Designing a minibinder against a DUF4265 domain-containing protein

The target is a DUF4265 domain-containing protein, and the sequence shown may be one domain of it. Its binding site combines loops, a short strand and helices, with aromatic and aliphatic side chains lying among several acidic ones.

Target sequence: MMNVPAIQRVIASIKGELPETQDLGFNMGVYVYPTELGLPDHSGRNLPWVACVGGHAYVLETGCPFEQATQEDPDEIEHVAQLYLGLSDEQADALFFDLPVGLSLEWIPVDHMIEVLERLIQTGDVLWFEGESHIAA

Starting binder, 64 residues: SRRKERIEEALELILGDGTILKEIKQAKSDKEIEELIERFVNKHGYVFLYQDIVELRELVKANQ

All structures and binding changes described here are computed by a model, not measured.

At the start, the binder's first helix lays Arg2, Arg3 and Arg6 against target Phe97. Binder residues 49 to 52, running from a loop into the fourth helix, follow the target stretch from Gly29 to Tyr33. Every mutation is in the binder, and each variant is made from, and compared with, the best design so far.

Does Arg3→Ala/Asp52→Tyr improve complementarity with the target?

Prediction: No, modelled binding worsens greatly. Alanine gives up Arg3's salt bridge to target Asp75 and its packing against target Pro74, Glu78 and Phe97. Tyrosine puts a large ring where Asp52 hydrogen-bonds to target Tyr31. The variant cannot be placed reliably, and either mutation could be responsible.

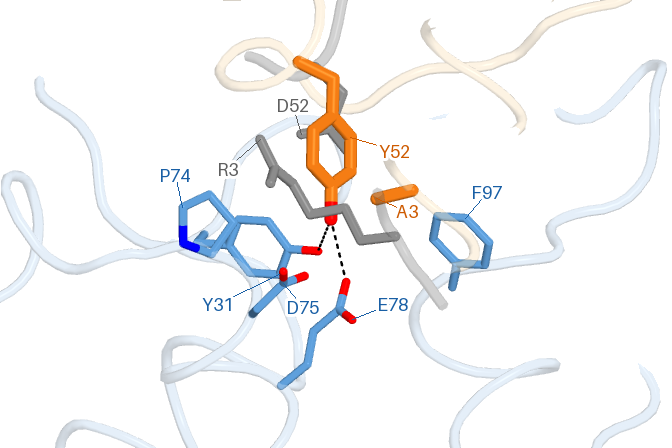
Arg3→Ala/Asp52→Tyr, with old side chains in gray, new ones in orange, and target Tyr31, Asp75 and Phe97 in blue. Each close-up shows one of several predicted models, with close polar atoms joined by dashes; some don't hold up in repeat predictions, and the text doesn't count them.

Is Arg3→Tyr/Arg6→Glu expected to bind more tightly than the starting design?

Prediction: No, computed binding is far weaker. Both arginines originally rest on target Phe97, and Arg6 hydrogen-bonds to its backbone. The new contacts are uncertain, but removing two positive charges and adding a negative one probably suits this acidic surface poorly.

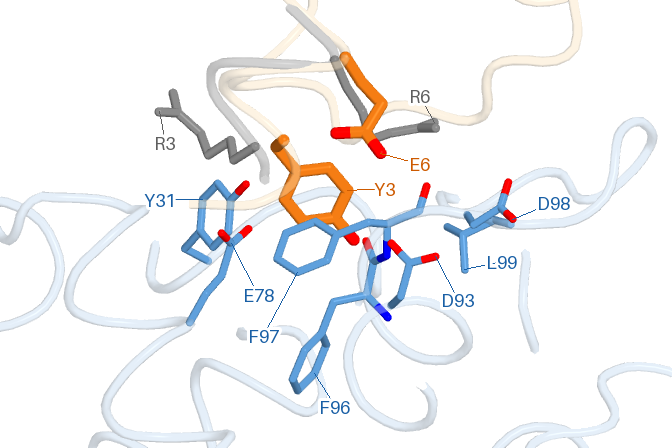
Arg3→Tyr/Arg6→Glu laid onto the earlier design's pose, near target Glu78, Asp93, Phe97 and Asp98.

Does Arg2→Met/Phe48→Tyr hurt or help?

Prediction: It hurts modelled binding. Methionine cannot keep Arg2's salt bridge to target Asp93, while Phe48, in the binder's loop, only grazes target Leu105. The lost charge is a plausible cause, though no dependable structure emerges to support this.

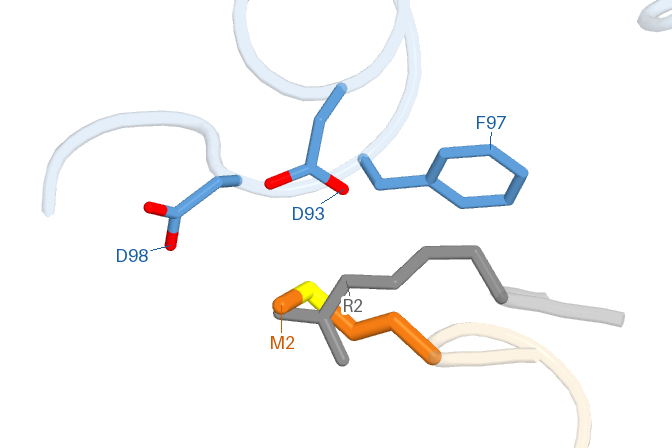
Arg2→Met beside target Asp93, Phe97 and Asp98.

Does Asn42→Trp/Asp52→Trp improve the fit at the interface?

Prediction: No, computed binding worsens. Asn42, in the binder's third helix, scarcely reaches target Val101, whereas Asp52 hydrogen-bonds to target Tyr31. Tryptophan may be too bulky for that polar contact, but neither new ring can be located with confidence.

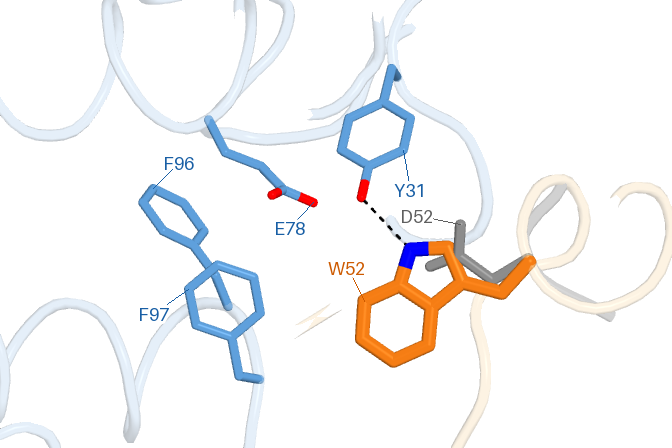
Asp52→Trp near target Tyr31, Glu78, Phe96 and Phe97.

Is Val47→Ser/Asp52→Asn expected to bind more tightly than the starting design?

Prediction: Yes, modelled binding is tighter, and both mutations are carried forward. Asn52 keeps the hydrogen bond to target Tyr31 while removing a negative charge near target Glu78, which probably relieves repulsion. In the loop, Ser47 retains valine's contact with target Leu99 but not Leu105. Binder Arg2 also gains a salt bridge to target Asp98.

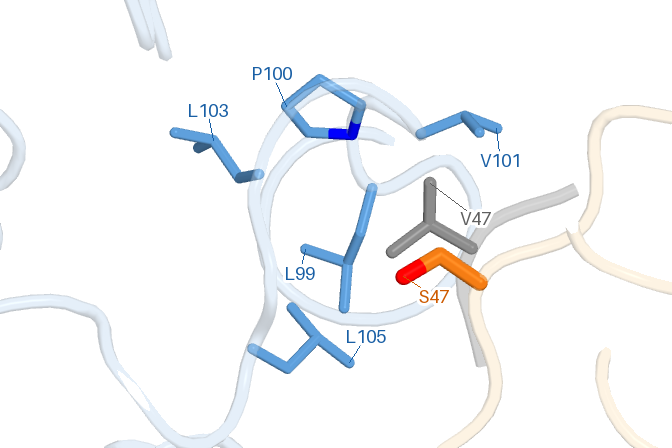
Val47→Ser beside target Leu99, Leu103 and Leu105.

Does Asn42→Arg/Leu49→His hurt or help?

Prediction: It helps computed binding, and both mutations stay. Where asparagine made little contact, Arg42 hydrogen-bonds to target Ser104 and forms a salt bridge with target Glu106. His49 preserves leucine's packing against target Gly29, Val30, Tyr31, Cys52 and Leu105, adding a hydrogen bond to the target's Met28 backbone. Either gain may matter.

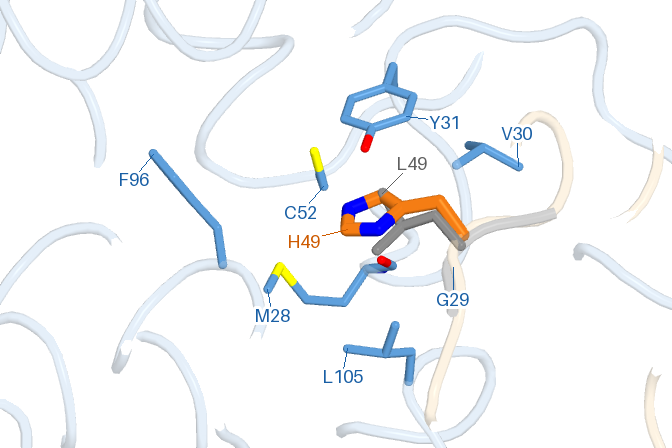
Leu49→His among target Met28, Gly29, Val30, Tyr31 and Leu105.

Does Tyr50→Glu/Asn52→Ser improve complementarity?

Prediction: No, modelled binding falls sharply, with no clear docking arrangement. Binder Tyr50 had rested against target Tyr33 and Leu39, a patch likely to prefer a ring to a charge. Serine may also be too short to reproduce Asn52's hydrogen bond to target Tyr31.

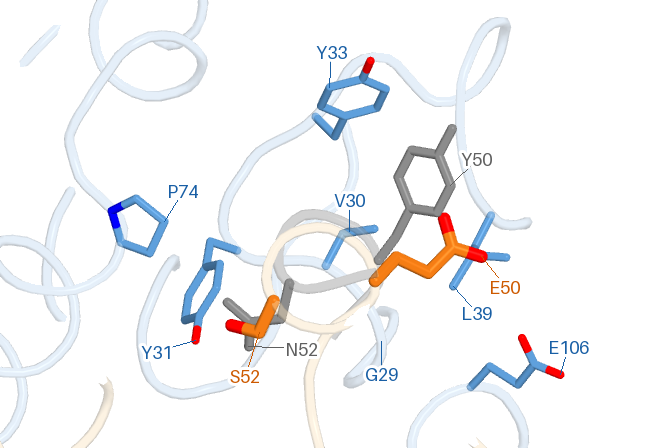
Tyr50→Glu/Asn52→Ser near target Gly29, Tyr31, Tyr33 and Leu39.

Is Arg3→Lys/Gln51→Phe expected to bind more tightly than the best design so far?

Prediction: No, computed binding is much weaker. Lysine keeps the charge that pairs with target Asp75 but lacks arginine's broad, flat end for packing. Gln51 had hydrogen-bonded to the target backbone at Tyr31 and Val32, which a phenyl ring cannot do. Both explanations are tentative because the variant's placement is unresolved.

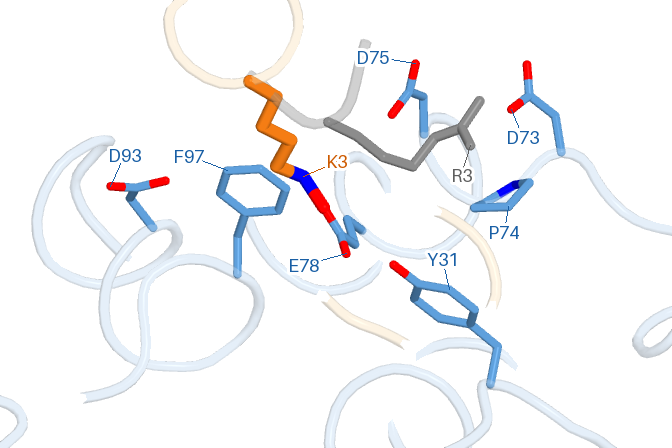
Arg3→Lys beside target Pro74, Asp75, Glu78 and Phe97.

Does Arg2→Tyr/Arg42→Tyr hurt or help?

Prediction: It hurts modelled binding. Tyr2 lies against target Asp89 and Asp93, and Tyr42 hydrogen-bonds to the target's Gly102 backbone. These contacts apparently fail to make up for the arginines' salt bridges to target Asp93, Asp98 and Glu106.

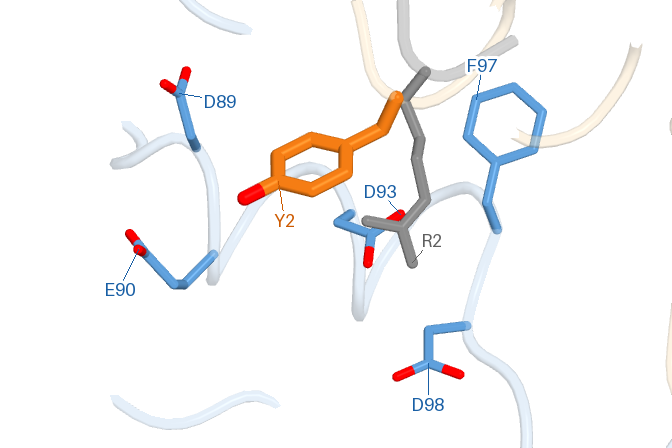
Arg2→Tyr near target Asp89, Asp93 and Asp98.

Does Lys4→Tyr/Asn52→Val make the interface more complementary?

Prediction: No, computed binding worsens greatly, leaving no trustworthy picture of the complex. Lys4, in the first helix, only brushes target Asp75. Valine's side chain cannot replace Asn52's hydrogen bond to target Tyr31, a plausible cost, although the tyrosine may contribute.

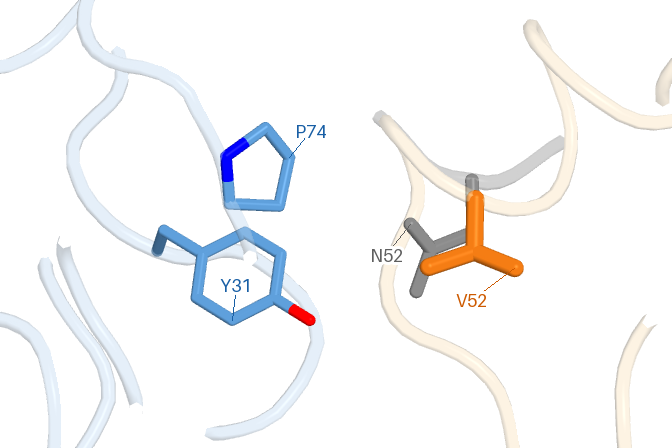
Asn52→Val beside target Tyr31 and Pro74.

Is Arg2→Lys/Phe48→Gln expected to tighten binding?

Prediction: No, modelled binding is far weaker, and the new geometry is uncertain. Lysine may not bridge target Asp93 and Asp98 as Arg2 does. Phe48 has only marginal contact with target Leu105, but its ring might support the binder's own loop.

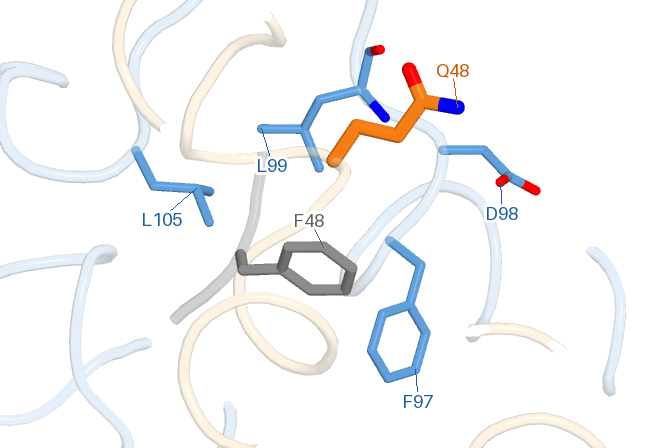
Phe48→Gln laid onto the earlier design's pose, near target Phe97, Asp98, Leu99 and Leu105.

Does Arg6→Leu/Lys43→Ala hurt or help?

Prediction: It helps computed binding, and both mutations are kept. Leu6 trades a salt bridge with target Asp98 for packing against target Phe97, a natural partner for a hydrophobic side chain. Binder Arg2 also gains contact with that ring, while losing its salt bridge to target Asp93. Position 43, in the third helix, has no lasting target contact before or after, so any contribution from it is probably indirect.

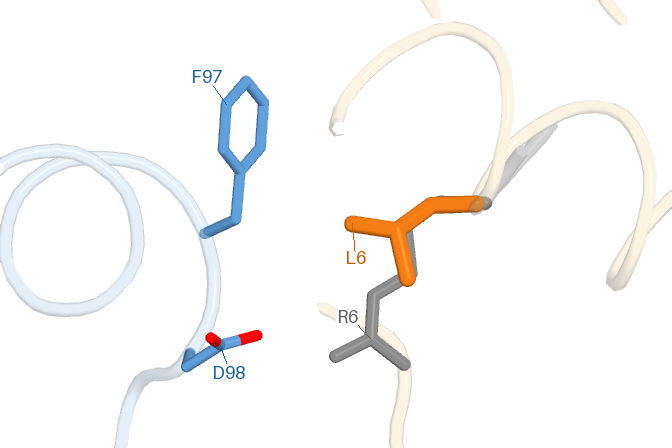
Arg6→Leu beside target Phe97 and Asp98.

Does Glu38→Lys/Tyr50→Phe improve complementarity?

Prediction: No, modelled binding is essentially unchanged, and neither mutation is kept. Lys38, in the third helix, turns a like-charge encounter with target Glu106 into a salt bridge. Phe50 keeps the backbone hydrogen bond to target Gly29 and the packing against target Tyr33, touching target Leu37 in place of Leu39. The contacts do not explain why the added salt bridge brings no net gain.

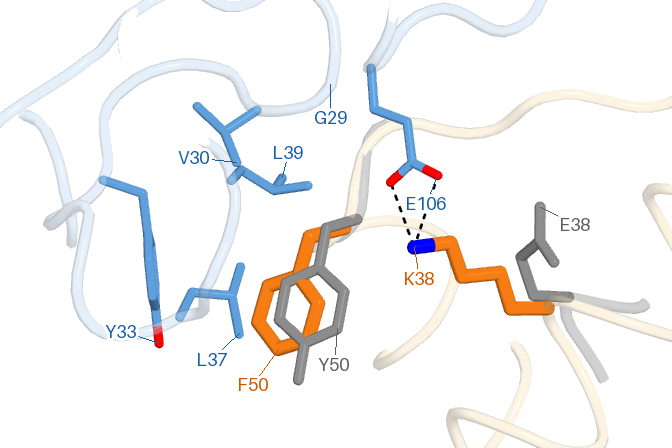
Glu38→Lys/Tyr50→Phe with target Tyr33, Leu37, Leu39 and Glu106.

Is His49→Lys/Tyr50→Glu expected to bind more tightly than the best design so far?

Prediction: No, computed binding is weaker. Lys49 loses histidine's contact with target Leu105. Glu50 keeps the backbone bond to target Gly29 but no longer touches target Tyr33. Hydrogen bonds from binder Arg42 to target Ser104 and binder Gln51 to target Val32 also disappear, suggesting a wider disturbance.

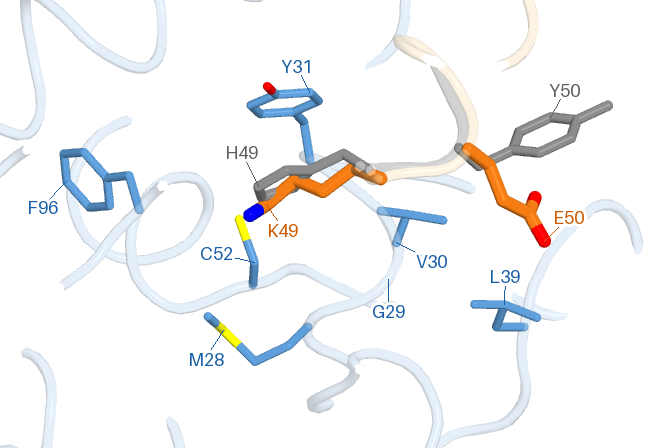
His49→Lys/Tyr50→Glu near target Gly29, Val30, Tyr31 and Leu39.

Does Lys4→Arg/Tyr50→Glu hurt or help?

Prediction: It hurts modelled binding. Arg4, like lysine, hardly meets target Asp75. Glu50 again loses target Tyr33, and binder Gln51 again loses its bond to target Val32. Every variant containing Glu50 fares worse, which suggests that the ring matters, although this mutation is never tested alone.

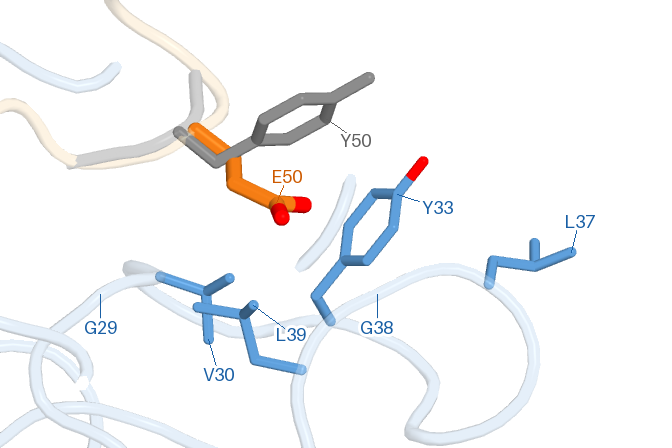
Tyr50→Glu beside target Val30, Tyr33, Leu37 and Leu39.

Does His49→Tyr/Gln51→Glu improve the fit with the target?

Prediction: Yes, computed binding improves, and both mutations are carried forward. Tyr49 keeps histidine's packing partners and also reaches target Met28, Phe96 and Phe97, hydrogen-bonding to the Phe96 backbone. The larger ring appears to fill this pocket better. Glu51 retains the hydrogen bonds to the target backbone at Tyr31 and Val32 and adds contact with target Tyr33, so either mutation may contribute.

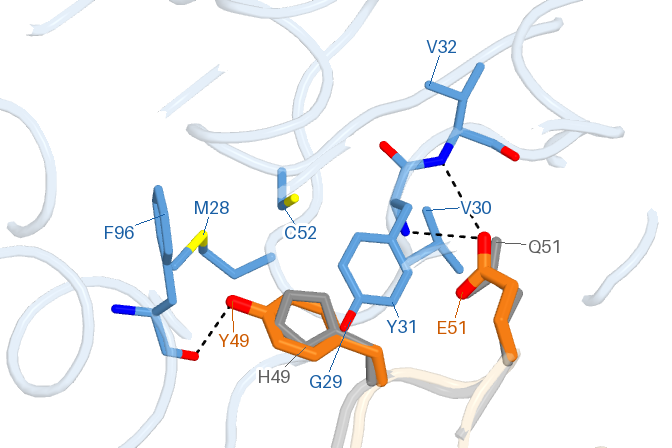
His49→Tyr/Gln51→Glu among target Met28, Tyr31, Val32 and Phe96.

Is Arg39→Phe/His44→Asn expected to tighten binding?

Prediction: No, modelled binding is about the same, and the mutations are not kept. Both positions lie in the binder's third helix and make no persistent target contact with either the old or the new side chains.

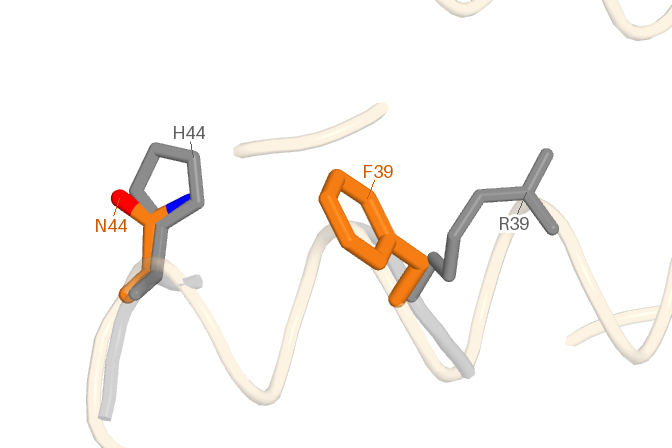
Arg39→Phe/His44→Asn, with no target residue close enough to be drawn.

The best design overall carries Arg6→Leu/Asn42→Arg/Lys43→Ala/Val47→Ser/Leu49→Tyr/Gln51→Glu/Asp52→Asn. It is predicted to bind far better than the starting design, and its interface is modelled with confidence.

Final sequence: SRRKELIEEALELILGDGTILKEIKQAKSDKEIEELIERFVRAHGYSFYYENIVELRELVKANQ

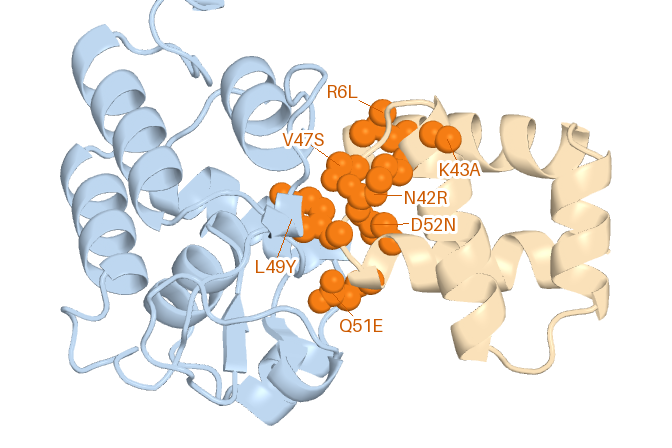
The final complex, with the target in pale blue, the binder in pale orange and side chains that differ from the start as orange spheres.

The predictions favor a binder with aromatic residues at the center of its interface and arginines facing the target's acidic side chains. Binder Tyr49 spans the pocket between target residues 28 to 31 and target Phe96, Phe97 and Leu105, while tyrosine or phenylalanine at binder position 50 covers target Tyr33. Beside them, hydrogen-bonding side chains are favored: glutamate or glutamine at 51 for the target backbone, and neutral asparagine at 52 for target Tyr31.

Around this center, binder Arg2, Arg3 and Arg42 pair with target Asp98, Asp75 and Glu106, respectively. Binder Leu6 rests on target Phe97, and binder Ser47 hydrogen-bonds to the target's Leu105 backbone. The predictions disfavor variants that replace those arginines, even with lysine at 2 or 3, or that put lysine at 49, glutamate at 50, phenylalanine at 51, or serine, valine or a large ring at 52. Because the mutations come in pairs, each single-position preference remains an inference.